The binder covers a surface of short helices and loops on a carrier domain-containing protein from an unclassified Pseudonocardia, possibly one domain of a larger protein. Hydrophobic side chains lie there beside polar and charged ones. The binder is a 120-residue nanobody, with residues numbered sequentially along each chain rather than by an antibody scheme. All structures and binding changes here are a model's predictions, not observations.

Target: MATHAFPEAEAAIIALILDNNPELTTVDPGEDLIESRLIDSLQFVEVLAIIEDAIGHEVDVSRLTVNDFRSLDAIARTFFTNDVGASA

Starting design: QVQLQESGGGLVQAGGSLRLSCAASGSSISDYDIGWYRQAPGKQRELVAHSFGATYALYADSVKGRFTISRDNAKNTVYLQMNSLKPEDTAVYYCNAVPKTRNRLSEPYWGQGTQVTVSS

Computed backbone of the complex, before any changes:
């Protein structure tokens, strides 16, 4: 598979989270990013920018729900048609 | 430290509306990300709406399109407008405030809750 859109976006999001949470070494793909407070209002904007760069268009947050954004797995399902990244 | 007090709960018929208030004291709500949670008897607490600063909000699937979180900084108050209420919305509703910060070690502050009961 030639596309790597989600793996690159995922790595960038993980790096952002780890940079802001030095006690962590990994981020569980199923972990609740909102209730665990691994992202806050500043990080939310940065995560959106990473996703938008990867998918090539702006994200309309008004169309999202908590479940669409709650974890790395949810982001993959919502924005990257599946984990094969072919939706580019 | 911020203190939060919810109000506006009560009994309402299905299809009706309520507006919950979360009045803050001790600090400005502009320094916090605000969430609304609910807990029905025998159920786990669930996130209903979360405000990322003043710009973005996310809602649970079950309330999207019916509930709206908003802020009034002049009154130091956060609201949850609940429209088209259903019996399954019956719960104690809590607001919480999380200081805007770059790590999850920040303590959240919780209100005491307000009961919402939606009759069929």
């Amino acid at each position: 598979m030639a596309t790597h859109a989600f793996p690159e976006a995922e790595a960038a999001i993980i790096a952002l989270i780890l940079d802001n949470n030095p006690e962590l070494t990994t981020v569980d793909p199923g972990e609740d990013l909102i209730e665990s407070r691994l992202i806050d209002s500043l990080q939310f904007v940065e995560v959106l920018a990473i996703i938008e760069d990867a998918i090539g268009h702006e994200v309309d947050v008004s169309r999202l729900t908590v479940n669409d954004f709650r974890s790395l797995d949810a982001i993959a399902r919502t924005f990257f048609t599946n984990d094969v990244g072919a939706s580019a | 430290q911020v203190q939060l007090q919810e109000s506006g709960g009560g009994l309402v018929q299905a299809g009706g509306s309520l507006r919950l208030s979360c009045a803050a004291s001790g600090s400005s709500i502009s320094d916090y990300d605000i969430g609304w949670y609910r807990q029905a008897p025998g159920k786990q607490r669930e996130l209903v709406a979360h405000s990322f600063g003043a710009t973005y909000a996310l809602y649970a699937d079950s309330v999207k399109g019916r509930f709206t979180i908003s802020r009034d900084n002049a009154k130091n108050t956060v609201y949850l407008q609940m429209n088209s209420l259903k019996p399954e919305d019956t719960a104690v509703y809590y607001c919480n405030a999380v200081p805007k910060t770059r790590n999850r070690l920040s303590e959240p502050y919780w209100g005491q809750g307000t009961q919402v009961t939606v009759s069929s």

Each mutant is compared with the baseline, the best design so far. Replacements are always in the binder, and target residues are marked as such.

## Mutant 1

Problem: What does G53S/N103G, in CDR2 and CDR3, do to the starting design?

Solution: It is strongly disfavored by the calculation. G53 only grazes target S41, and N103 target R37. The mutant has no reliable pose, which such faint contacts do not explain.

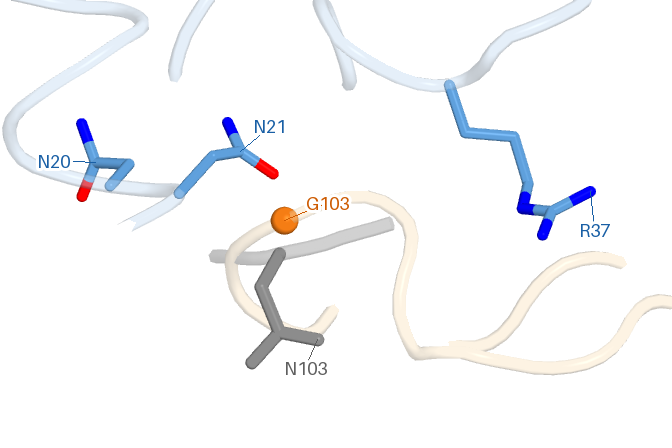
N103G near target N20, N21 and R37, with the old side chain gray, the new one orange and target residues blue. Dashes in these pictures mark polar contacts in a single prediction; the text follows the consensus of the predictions, so the two can differ.

## Mutant 2

Problem: How does D33Y/Y56G, in CDR1 and CDR2, fare?

Solution: It is far inferior by the score and cannot be placed confidently. D33 hydrogen-bonds to target S41, including its backbone, while Y56 lies against target F44, V45, L48 and V61. Losing either the compact acceptor or the aromatic cover could be responsible.

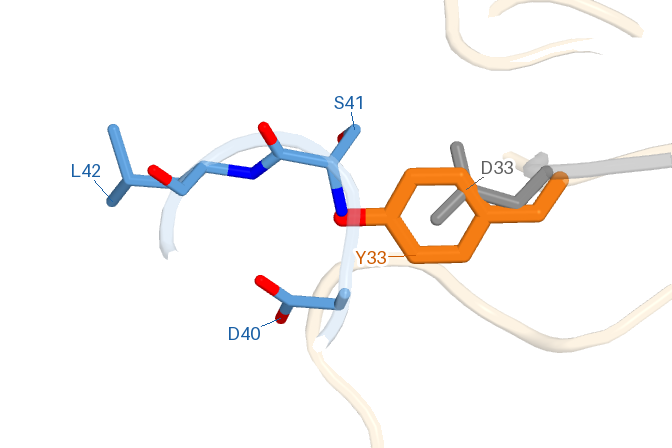
D33Y, laid onto the baseline pose, with target D40, S41 and L42.

## Mutant 3

Problem: What follows from G53N/A57S, both in CDR2?

Solution: The mutant is predicted to bind more weakly. N53 brushes target S41 and V45, and S57, like the alanine, hardly reaches target V61. Binder F52 loses target I39, suggesting that the added polar groups disturb the loop without compensation.

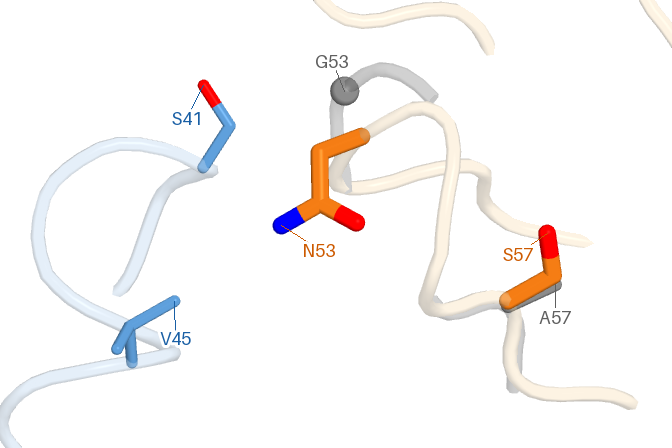
G53N/A57S with target S41 and V45.

## Mutant 4

Problem: How does CDR2 respond to H50M/L58Y?

Solution: The calculation strongly disfavors it and finds no dependable pose. In the baseline, H50 rests on target I34, and L58 nestles among target F44, L64, T65, V66 and F69. Tyrosine may be too bulky for that largely hydrophobic site, though methionine could also contribute.

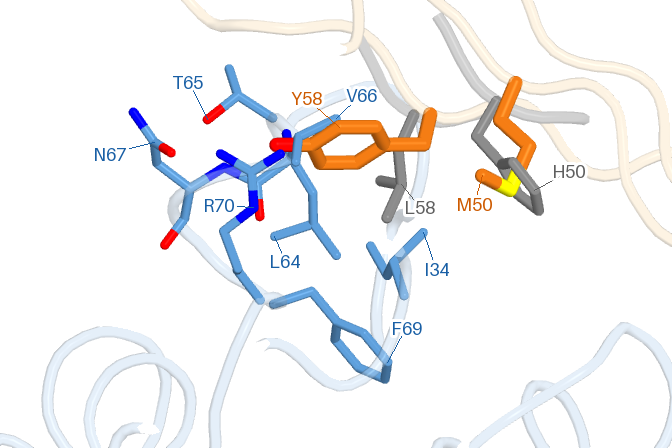
H50M/L58Y, laid onto the baseline pose, with target I34, L64, T65, V66 and F69.

## Mutant 5

Problem: What is the effect of D33R/N103H?

Solution: It is far inferior by the score, with no convincing placement. N103 has little contact to lose, but arginine cannot accept hydrogen bonds from target S41 as D33 can, making that replacement the likelier cause.

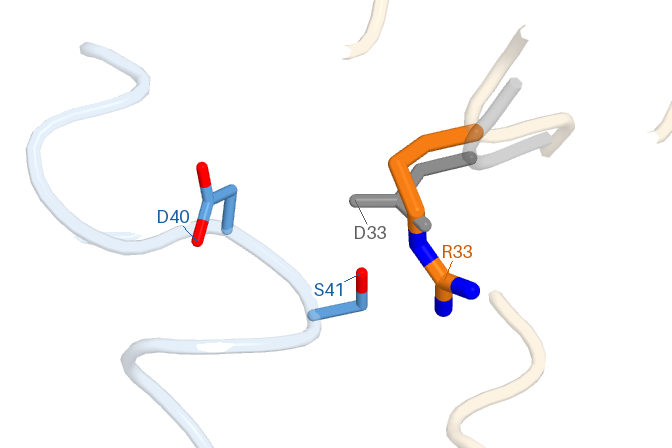
D33R, laid onto the baseline pose, with target D40 and S41.

## Mutant 6

Problem: What happens with V98N/K100I in CDR3?

Solution: This mutant is predicted to bind more tightly and becomes the baseline. N98 keeps valine's contact with target R37. Where K100 skimmed target S41, I100 packs against target L42, a plausible hydrophobic gain, although binder Y56 loses target V45.

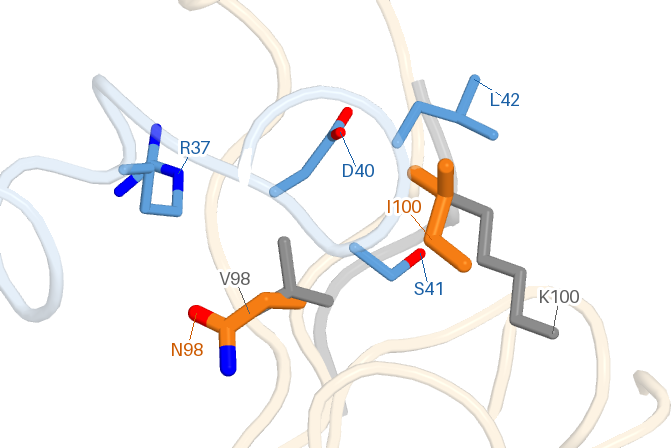
V98N/K100I with target R37, D40, S41 and L42.

## Mutant 7

Problem: How does F52L/T101I, spanning CDR2 and CDR3, compare?

Solution: It is disfavored by the calculation. F52 reaches target I34, D40, S41 and F44, whereas the smaller leucine keeps only the last two. I101 merely grazes target D40 and L42. Binder D61 gains a hydrogen bond to target N67, but binder R104 loses one to target R37.

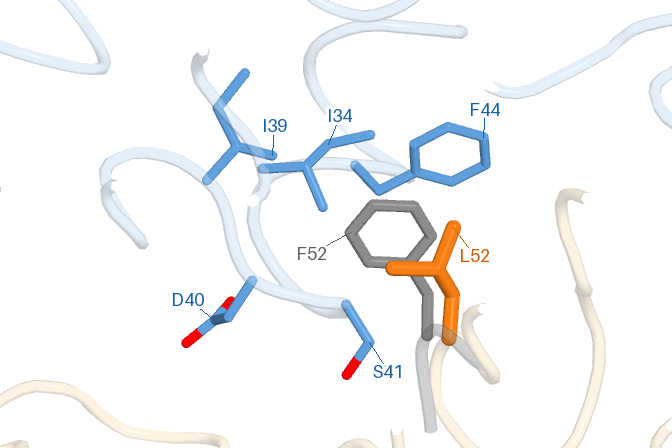
F52L with target I34, I39, D40, S41 and F44.

## Mutant 8

Problem: What comes of Y59F/I100R?

Solution: The score is essentially unchanged, and the baseline stays. Position 59 in CDR2 bonds to target V66 backbone to backbone, which needs no hydroxyl. R100 trades packing on target L42 for a hydrogen bond to target S41, apparently an even exchange.

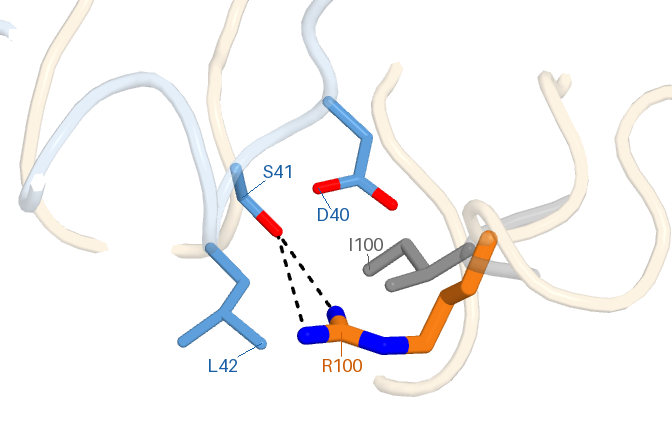
I100R with target D40, S41 and L42.

## Mutant 9

Problem: Where does L58F/R102T leave the design?

Solution: Predicted binding is much weaker, and no trustworthy pose emerges. Phenylalanine may crowd the leucine's site around target V66 and F69. The mutant also removes R102, which touches and hydrogen-bonds to target N20 in the starting design, so the cause is uncertain.

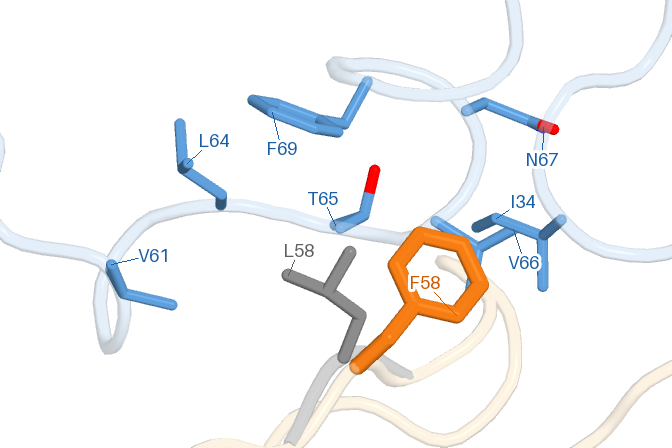
L58F, laid onto the baseline pose, with target L64, T65, V66 and F69.

## Mutant 10

Problem: What does T101G/S106T do in CDR3?

Solution: It is superior by the score and is carried forward. T101 scarcely touches target D40, but G101 makes a backbone hydrogen bond to it, perhaps because glycine lets the loop approach. T106 keeps serine's backbone bond to target R37. The gain comes despite binder R104 losing its own bond there and binder D33 nearing the like-charged target D40.

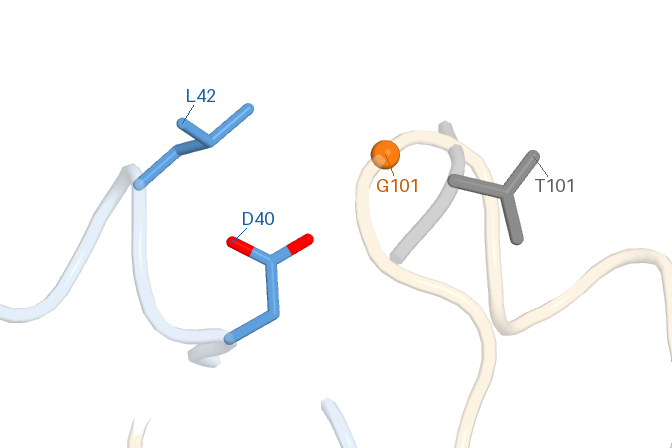
T101G with target D40 and L42.

## Mutant 11

Problem: How does L58I/G101Y perform?

Solution: The calculation disfavors it heavily. Isoleucine retains target L64, T65 and V66 but loses F44 and F69, suggesting that shape matters as well as hydrophobicity. Y101 also gives up the backbone bond to target D40.

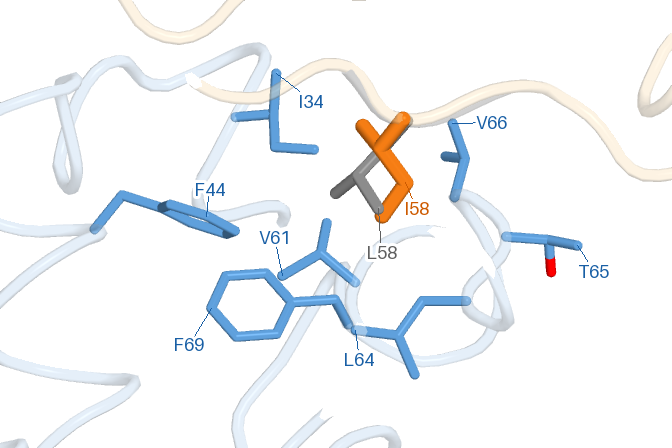
L58I with target F44, L64, T65, V66 and F69.

## Mutant 12

Problem: What results from T106E/P108W, late in CDR3?

Solution: It is inferior by the score. E106 preserves the backbone bond to target R37, and W108 keeps proline's packing there while adding target E35. These contacts do not account for the decline.

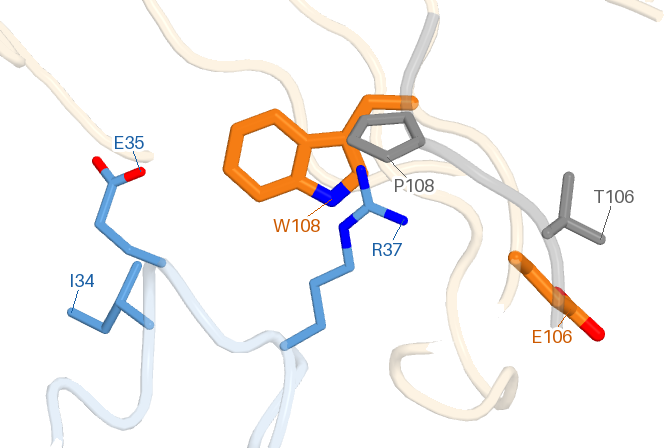
T106E/P108W with target I34, E35 and R37.

## Mutant 13

Problem: What happens when G53H/G101N replaces two glycines?

Solution: Weaker binding is predicted. H53 still only brushes target S41, and N101 keeps the backbone bond to target D40. Binder R104 regains its bond to target R37 but loses target N21, and binder P108 loses target R37. The added side chains may shift the loops.

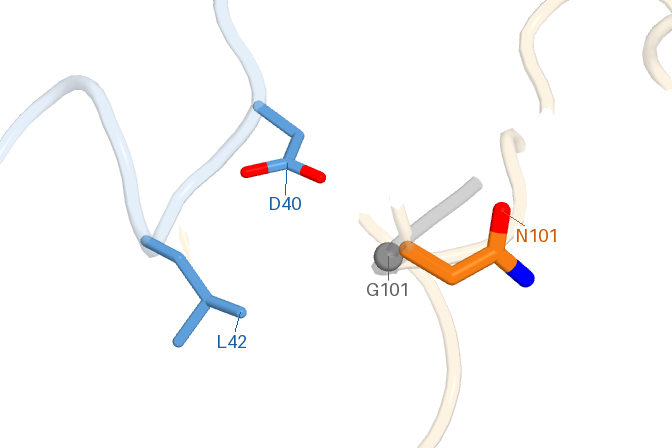
G101N with target D40 and L42.

## Mutant 14

Problem: How does CDR3 take R102G/L105K?

Solution: The calculation favors it, making it the new baseline. Neither old residue holds a steady contact by this stage. G102 now forms a backbone hydrogen bond to target N20, and K105 packs against the oppositely charged target E23. Binder N103 and R104 add bonds to target N20 and N21 respectively, so the whole loop appears to settle.

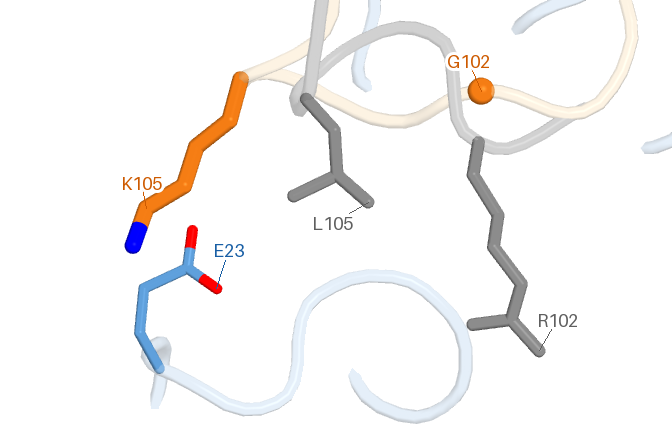
R102G/L105K with target E23.

## Mutant 15

Problem: What is the outcome of H50W/P108E?

Solution: It is predicted to bind much more weakly. E108 forms a salt bridge with target R37, but W50 loses histidine's contact with target I34. Binder F52 loses target I39, and binder G102 and N103 lose their bonds to target N20. One new ion pair seemingly cannot offset this.

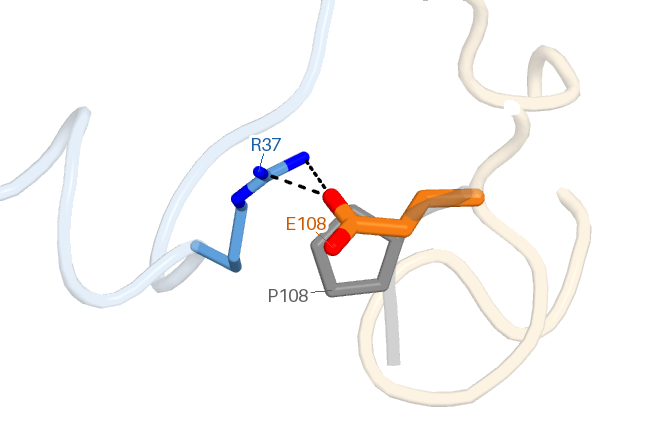
P108E with target R37.

## Mutant 16

Problem: What does L58F/G102Y bring?

Solution: It is far inferior by the score, and its pose is uncertain. Phenylalanine may again overfill the hydrophobic site, while tyrosine could hinder the backbone approach of position 102 to target N20.

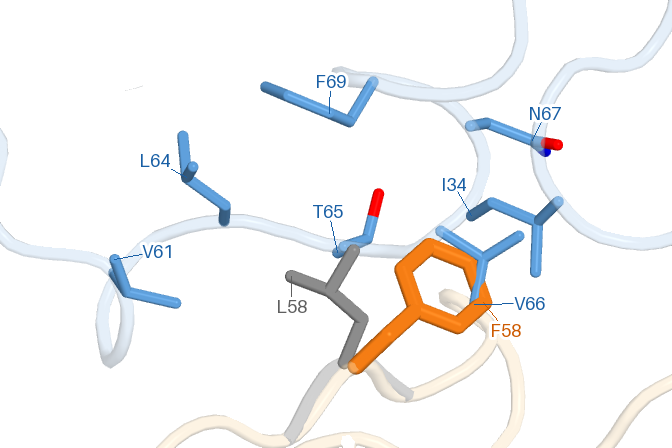
L58F, laid onto the baseline pose, with target L64, T65, V66 and F69.

## Mutant 17

Problem: How does F52L/T106V measure up?

Solution: It is strongly disfavored by the calculation. L52 keeps target S41 and F44 but abandons I34, I39 and D40, again pointing to a need for the broad ring. V106 retains the backbone bond to target R37. Binder R104 gains contacts, but binder G102 loses its bond to target N20.

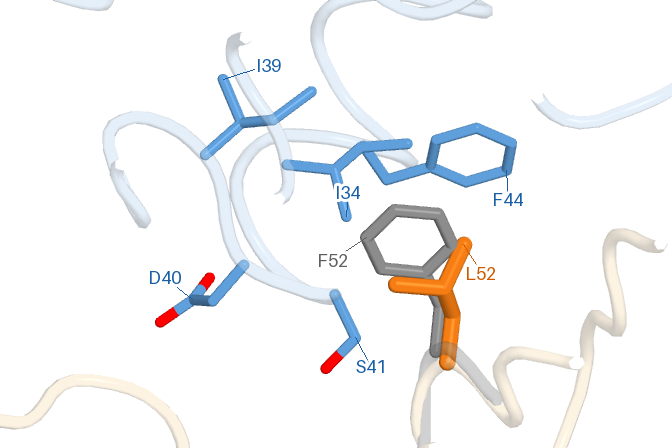
F52L with target I34, I39, D40, S41 and F44.

## Mutant 18

Problem: What does F52Y/L58N do to CDR2?

Solution: The model predicts much weaker binding. Y52 keeps most of phenylalanine's contacts but loses target I34. N58 holds only target V66 and F69, losing F44, L64 and T65. Both add polarity against hydrophobic surface, a likely cost.

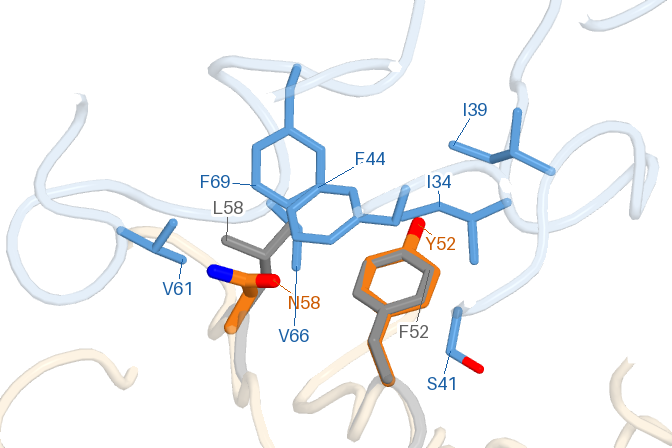
F52Y/L58N with target I34, I39, F44, V66 and F69.

## Mutant 19

Problem: What follows from Y56R/G102L?

Solution: It is inferior by the score, and the binder adopts a different pose. Y56 covers target F44, L48 and V61, whereas R56 touches target F6 and forms salt bridges with target E10 and D73. L102 has no stable contact, forfeiting the bond to target N20. The new ion pairs apparently do not replace the original fit.

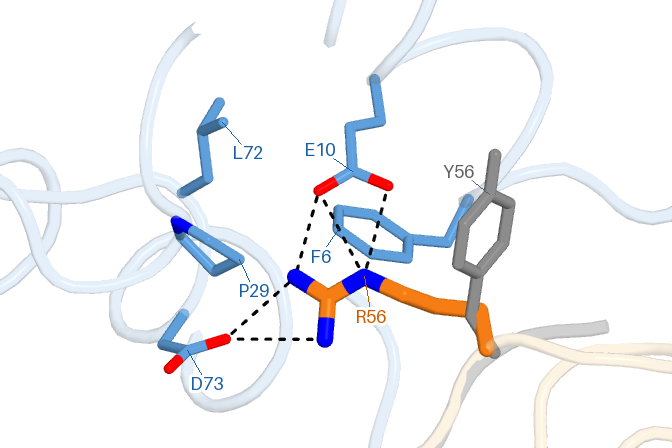
Y56R, with the old binder laid onto the new pose, near target F6, E10 and D73.

## What the target asks of a binder

The best design is mutant 14, carrying V98N/K100I/T101G/R102G/L105K/S106T, all in CDR3. It is far superior to the start by the score, with a confidently predicted interface.

Final design: QVQLQESGGGLVQAGGSLRLSCAASGSSISDYDIGWYRQAPGKQRELVAHSFGATYALYADSVKGRFTISRDNAKNTVYLQMNSLKPEDTAVYYCNANPIGGNRKTEPYWGQGTQVTVSS

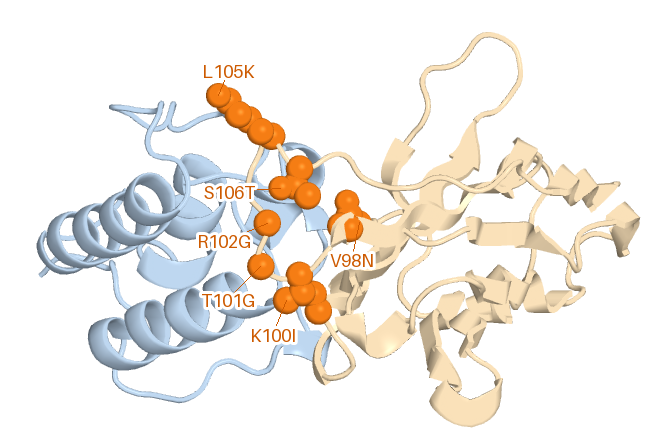
The final complex, with the target pale blue, the binder pale orange and side chains differing from the start as orange spheres.

Replacements come in pairs, so individual preferences are inferences. The predictions favor keeping CDR2's fit to the hydrophobic surface: histidine at 50 against target I34, phenylalanine at 52 across target I34, I39 and F44, tyrosine at 56 over target F44, L48 and V61, and leucine at 58 among target F44, V66 and F69. They also favor retaining binder D33 for its bonds to target S41, and glycine at 53.

In CDR3, the calculation favors glycines at 101 and 102, whose backbones reach target D40 and N20, and lysine at 105 beside target E23. Position 100 accepts isoleucine or arginine, while binder positions 59 and 106 bond through their backbones to target V66 and R37.

The predictions argue against aromatic, beta-branched or polar substitutes for binder L58, a smaller side chain at 52, bulk at the loop glycines, and new salt bridges gained at the expense of existing packing.